# Nanobody variants against a bacterial helix-turn-helix protein

The target is a bacterial helix-turn-helix domain-containing protein: MTSLSSQERTVIQTLLELNYSVRAIARFIKRSPSTVSIEIHQVTPYKAEVAHALALKKRHLPGRHDTLTPAIAVFLNHHIGILKWSPETAAHVLGLPFKTIYNWLNAGRLKLSLADLPDKG

Our starting nanobody, numbered sequentially along its chain, is: QVQLVESGGGLVQAGGSLRLSCAASGFTSSPNAMGWYRQAPGKQRELVAGISGSGSTVYADFVKGRFTISRGNAKNTVYLQMNSLSVEDTAVYYCATKAYDPRSGERKEYWGQGTQVTVSS

This is the structural model for those sequences.
């Protein structure tokens, strides 16, 4: 299969942290160097959970950006509230302006508060 | 500066277990990715297992679920639990990391002295 699994993404991140080259990572996971290179460059610095969320967003979240849907609310509450992502990272994955997420927080439309945010104020 | 000290190697009968430890000192920041490597006589050094700063793990194919890498509570200590050992696992085992060296301004590789693992038939 051509798509990367969640497990493969964690291996890529770990080997990058151990300073492996794209070619060495590709040999390790038995994928092409171009597959690894494309994967690594979709987010900088590479974080496997962010990369996996981008892949899932393409499959499961429609391209509506002007409305806070239940699916988007579930995504935000989980990734910011549980996984402690910044609103900026969550906005990047959803393809939204980050101010949109702050507007929804300030309007009380999410099950999150400003106290749930990471150390970015 | 950074110093890595391996322990836990020795002689064991096939089918037996060993637990290797790697204690790192001299770090001034968040946990670094750490790897266990091995080198048998006449062979190239190869990765056995790695653990990222966030705790994600990677294993070489030859491990086949027999070894487990883990990180201790503090001080960049990592362990390699080695079960179901065979003669082919006989090697010198090294731990290694890359860490920022403030003197040079570059990331440097740091390696332990190695610990011998010998599996008897």
């Amino acid at each position: 299969m051509t798509s990367l699994s969640s497990q493969e993404r964690t291996v890529i991140q770990t080997l990058l942290e151990l300073n492996y080259s794209v070619r060495a990572i590709a040999r390790f996971i038995k994928r092409s160097p171009s597959t690894v290179s494309i994967e690594i460059h979709q987010v900088t610095p590479y974080k496997a959970e962010v990369a996996h969320a981008l892949a899932l967003k393409k499959r499961h979240l429609p391209g509506r950006h002007d409305t806070l849907t239940p699916a988007i609310a579930v995504f935000l509450n989980h990734h910011i509230g549980i996984l402690k992502w910044s609103p900026e990272t969550a906005a990047h994955v959803l393809g939204l302006p980050f101010k949109t997420i702050y507007n929804w927080l300030n309007a009380g439309r999410l099950k999150l508060s400003l106290a749930d945010l990471p150390d970015k104020g | 500066q950074v110093q890595l000290v391996e322990s836990g190697g020795g002689l064991v009968q096939a089918g037996g277990s060993l637990r290797l430890s790697c204690a790192a000192s001299g770090f001034t920041s968040s946990p670094n990715a750490m790897g266990w490597y091995r080198q048998a006589p006449g062979k190239q050094r190869e990765l056995v297992a790695g653990i990222s700063g966030s705790g994600s793990t990677v294993y070489a194919d030859f491990v086949k679920g027999r070894f487990t890498i883990s990180r201790g509570n503090a001080k960049n200590t990592v362990y390699l639990q080695m079960n179901s050992l065979s003669v082919e696992d006989t090697a010198v085992y090294y731990c290694a990391t890359k860490a920022y060296d403030p003197r040079s301004g570059e990331r440097k590789e740091y390696w332990g002295q190695g610990t011998q693992v010998t599996v008897s038939s």

Every structure and outcome here reflects a computed view of the interface, not a laboratory measurement.

1. It would seem that S52Q with T57N, both in the binder's CDR2, leaves predicted affinity lower. In the parent, our best design so far, S52 rests against target T14, which T57 only grazes. The mutant has no reliable pose. Glutamine may be too long here, but we cannot separate the two swaps.

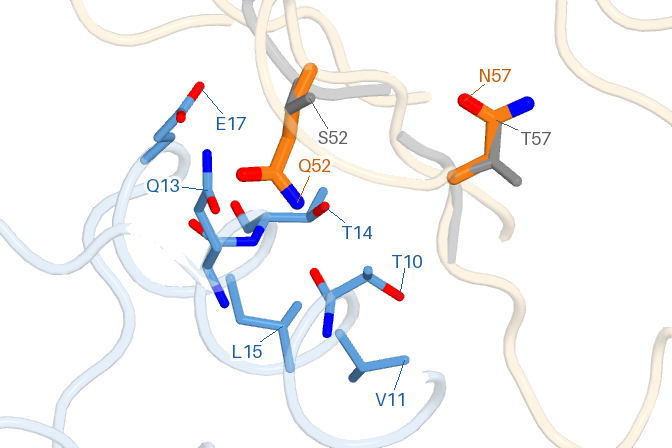
S52Q and T57N on the parent's pose, with old side chains gray, new ones orange, and target T10, V11, Q13, T14, L15 and E17 blue. In every panel, a dashed line is a polar contact in that particular model; the description keeps to bonds found in a majority of the models.

2. Versus the parent, G50A with R107P is predicted to bind worse. G50, in CDR2, brushes target T14 and L18, while R107, in CDR3, hydrogen-bonds to the backbone of target E17. The mutant cannot be placed with confidence. Crowding by alanine, or proline's inability to donate that bond, could be responsible.

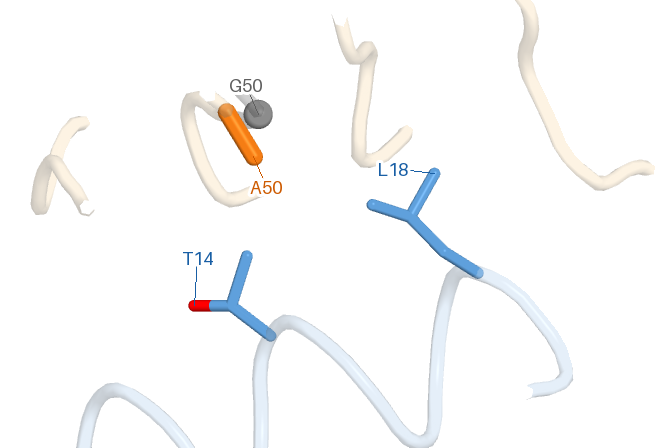
G50A beside target T14 and L18.

3. The predicted outcome of Y59R for engaging the target is little change. This CDR2 tyrosine only skims target F28, which suggests it contributes little, although the arginine's placement is uncertain. We keep the parent.

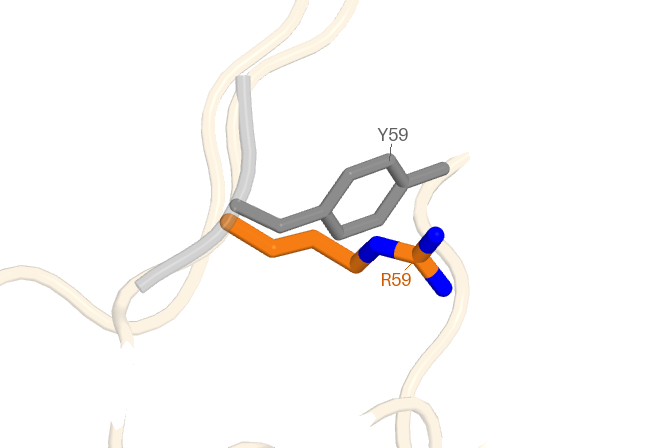
Y59R, with no target residue close enough to draw.

4. Next is S54G, whose computed standing roughly matches the parent's. S54, in CDR2, hardly reaches target Q13, so there may be little to lose. No dependable pose of the mutant is available to check that, and serine stays.

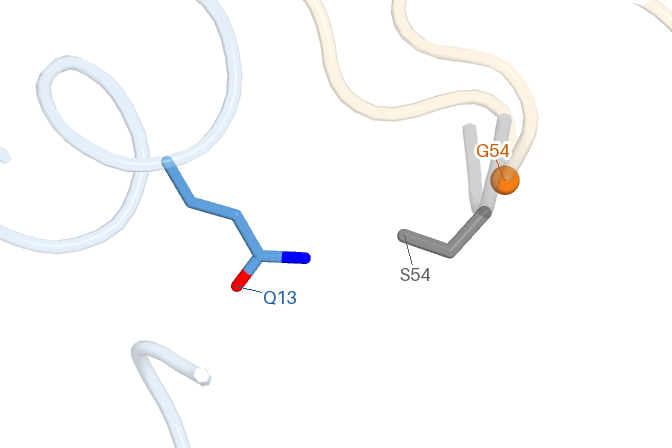
S54G beside target Q13.

5. It would seem that K98S, in CDR3, raises predicted affinity. Lysine lies against target N19, whereas serine settles against target L18. Binder framework residue Y37 also gains packing and a hydrogen bond with target Y20. Perhaps removing the long, charged chain lets the surfaces fit together better. This mutant becomes the parent.

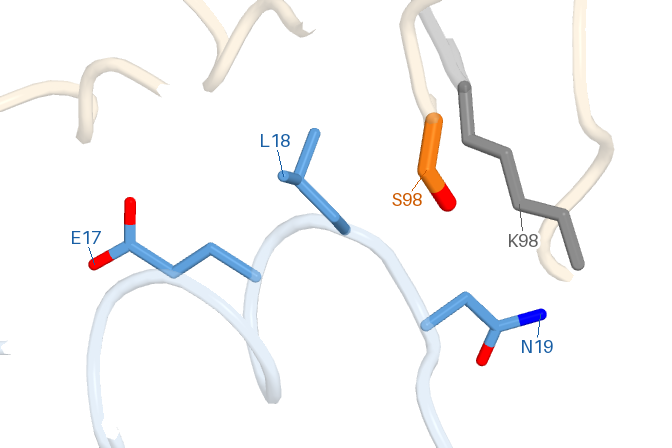
K98S with target E17, L18 and N19.

6. Compared with that parent, G50Q with S98Q is expected to bind far worse. Both original residues touch target L18, G50 only lightly, and the mutant finds no convincing pose. Either larger side chain might obstruct the fit, but this pair cannot tell us which.

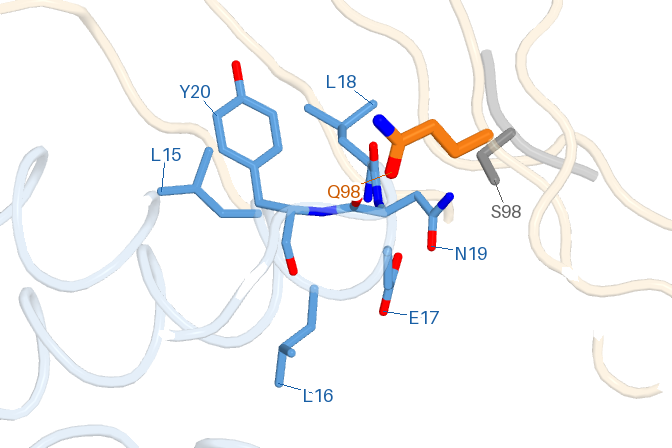
S98Q on the parent's pose, with target L15, L16, E17, L18, N19 and Y20.

7. For G50Q alone, the outcome is a large loss in modelled binding, again without a reliable pose. So this swap is damaging even with S98 intact. Glycine lies just within reach of target T14 and L18, and probably leaves no room for glutamine.

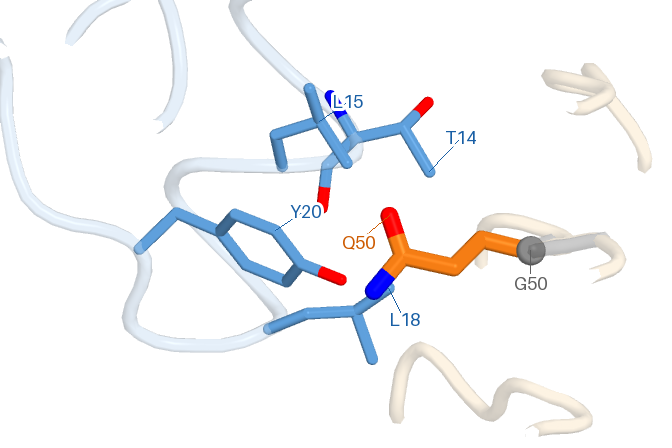
G50Q on the parent's pose, with target T14, L15, L18 and Y20.

8. Set against the parent, G35L in CDR1 is predicted to underperform badly. G35 grazes target L18, and the mutant's position is unresolved. Pairing two leucines sounds attractive, but hydrophobic packing needs space, which this site apparently lacks.

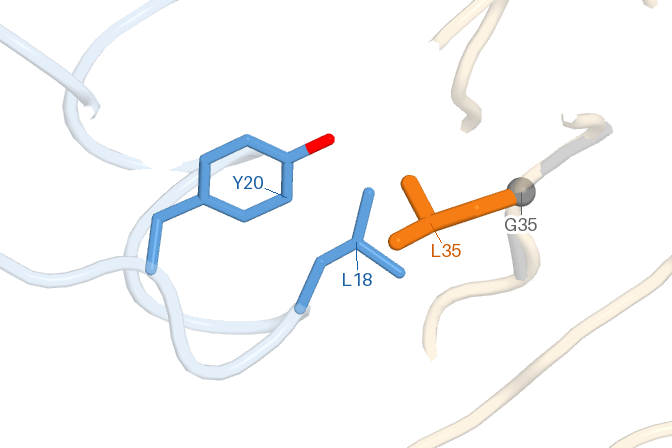
G35L on the parent's pose, with target L18 and Y20.

9. It appears that G53S with E109M leaves computed affinity higher. In CDR2, S53 keeps the backbone hydrogen bond to target E17 and adds one through its hydroxyl. In CDR3, methionine packs against target L18 and N19, which glutamate scarcely touches, plausibly because a nonpolar chain suits leucine. Elsewhere, binder S54 gains a hydrogen bond to target Q13, and binder S98 trades its L18 contact for a bond to the E17 backbone. Either swap could be helping, and both carry forward.

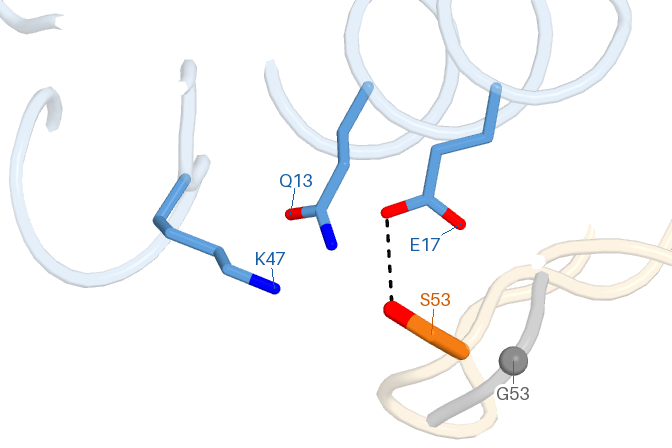
G53S with target Q13, E17 and K47.

10. Versus this new parent, S56G with S98H is predicted to bind far better. In CDR2, serine's packing against target T10 gives way to glycine's faint contact with T10 and T14. Histidine gives up the bond to target E17's backbone and lies across L18 and N19. Broader packing or a more flexible CDR2 could explain the gain, and we keep both swaps.

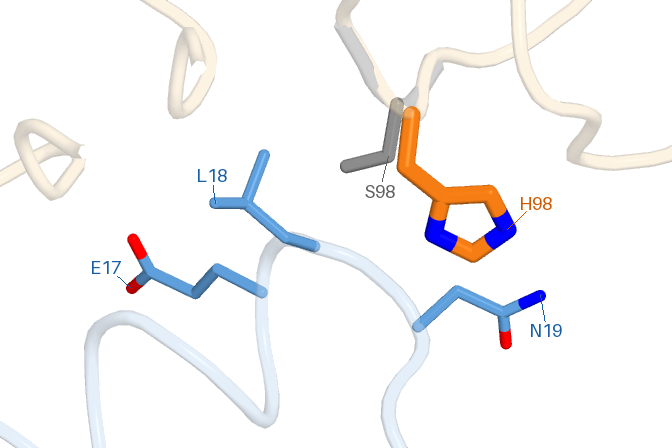
S98H with target E17, L18 and N19.

11. The predicted result of G35R with S52A is a steep loss of binding. In the parent, G35 sits just beside target L18, and S52 fits against target Q13 and T14. No trustworthy pose emerges. Arginine probably crowds position 35, as we suspect leucine does, leaving alanine's own effect unknown.

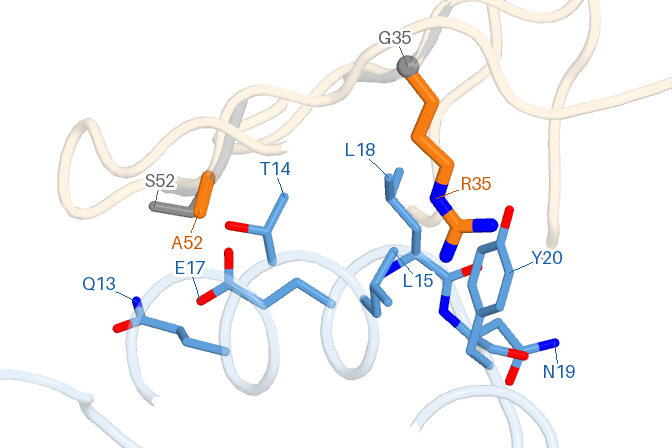
S52A and G35R on the parent's pose, with target Q13, T14, L15, E17, L18, N19 and Y20.

12. Now take G56S with V58T, which falls short of the parent in computed binding. Serine regains its contact with target T10. At CDR2 position 58, threonine meets target V11, T14 and F28 just as valine does. These contacts do not explain the loss, though a stiffer loop or a hydroxyl beside nonpolar residues might.

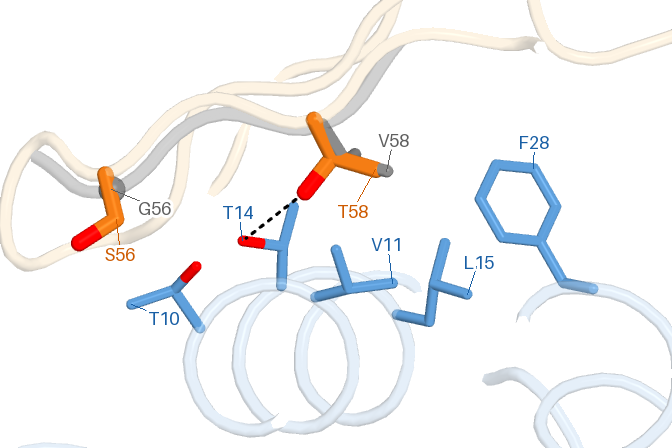
V58T and G56S with target T10, V11, T14, L15 and F28.

13. It would seem that H98N leaves predicted affinity about where it was. Histidine's packing against target L18 and N19 is replaced by a hydrogen bond to target E17's backbone. These may be comparable ways to hold this patch, so a ring seems optional. The parent keeps histidine.

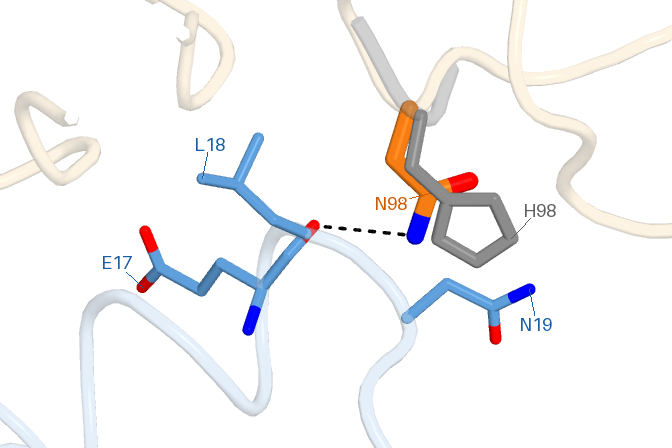
H98N with target E17, L18 and N19.

14. Relative to the parent, A99V is expected to bind about equally well. Neither side chain at this CDR3 position makes a lasting contact with the target, which probably explains the indifference. Alanine stays.

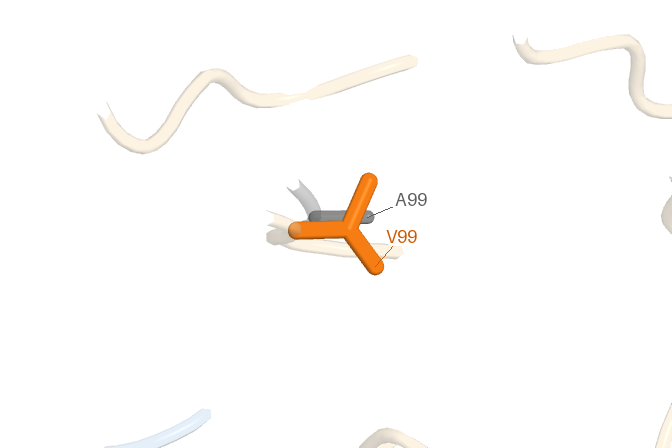
A99V, with no target residue near enough to show.

15. The outcome of V58T with H98W is essentially no change in modelled binding. Threonine retains valine's contacts with target V11, T14 and F28 and adds a hydrogen bond to T14. Tryptophan reaches target E17 as well as L18 and N19, while binder M109 loses its packing against N19. Gains and losses may cancel, and neither swap is kept.

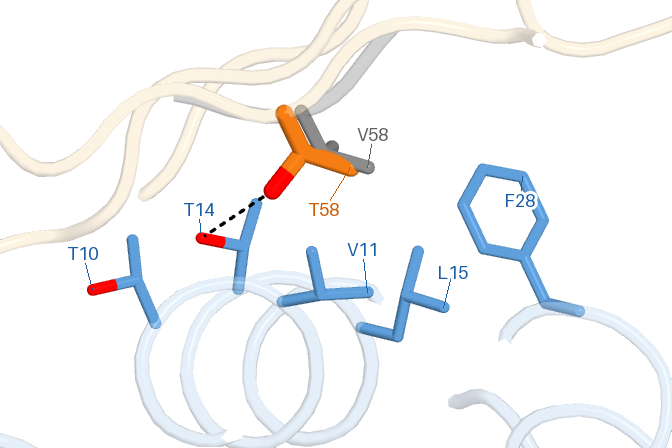
V58T with target T10, V11, T14, L15 and F28.

16. With S52R and H98R, predicted standing drops far below the parent's. S52 nestles against target Q13 and T14, and H98 against target L18 and N19, but the mutant has no clear pose. Long, charged chains may fit poorly, echoing the gain from replacing K98, though neither swap is isolated.

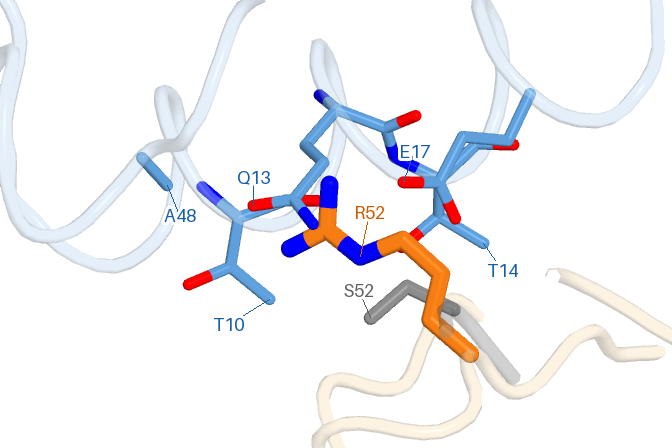
S52R on the parent's pose, with target T10, Q13, T14, E17 and A48.

17. G50I with S53W would seem to leave computed affinity much lower. The mutant cannot be placed reliably, so we reason from the parent. Isoleucine adds bulk beside target T14 and L18, where glutamine already fares badly, and tryptophan removes the hydroxyl that bonds to target E17. Either could be costly.

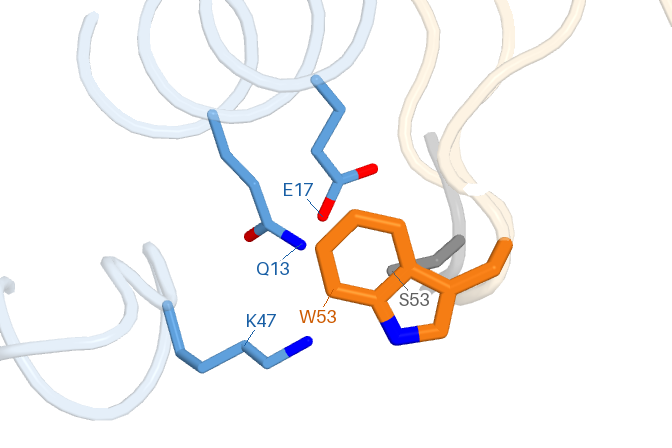
S53W on the parent's pose, with target Q13, E17 and K47.

18. Versus the parent, A33Y with Y59E is predicted to bind far worse. A33, in CDR1, tucks against target E17 and L18, while Y59 merely brushes target F28. Crowding by the new tyrosine is plausible, but without a settled pose or separate swaps, glutamate may share the blame.

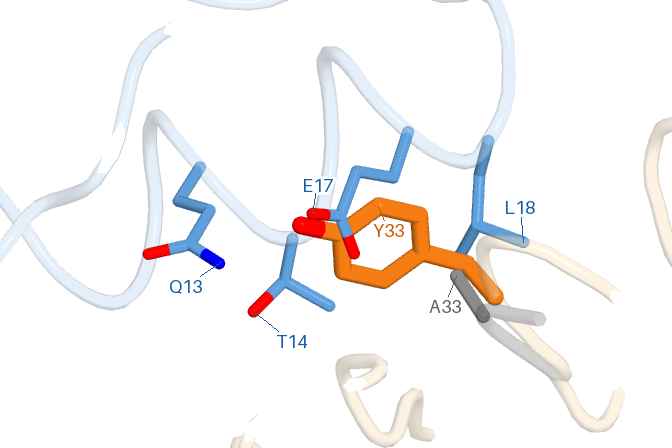
A33Y on the parent's pose, with target Q13, T14, E17 and L18.

The best design overall is mutant 10, predicted to bind far better than the start. It carries G53S, S56G, K98H and E109M: QVQLVESGGGLVQAGGSLRLSCAASGFTSSPNAMGWYRQAPGKQRELVAGISSSGGTVYADFVKGRFTISRGNAKNTVYLQMNSLSVEDTAVYYCATHAYDPRSGERKMYWGQGTQVTVSS

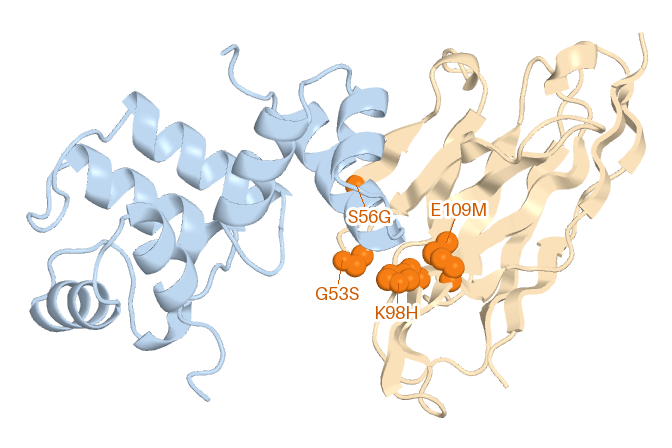
The whole final complex, with the target pale blue, the binder pale orange, and side chains that differ from the start as orange spheres.

So what does this target want? The predictions favor small binder residues against its helical stretch from T10 to L18. A33 and S52 pack there, while S53 and S54 hydrogen-bond to target E17 and Q13, respectively. Binder V58 offers a nonpolar surface to target V11, T14 and F28. Glycine is the apparent preference at 56, though it never changes alone.

Around target L18 and N19, the favored binder side chains are largely uncharged: methionine at 109, and histidine or asparagine at 98. The framework contributes too, with Y37 hydrogen-bonding to target Y20, L47 resting on target F28, and D61 forming a salt bridge with target K30, although no swap tests these positions.

Above all, the predictions argue against bulk at binder G35 and G50, where a light touch seems to mean a tight space. They also disfavor lysine at 98 and, less certainly because those swaps come in pairs, large side chains at 33, 52 and 53.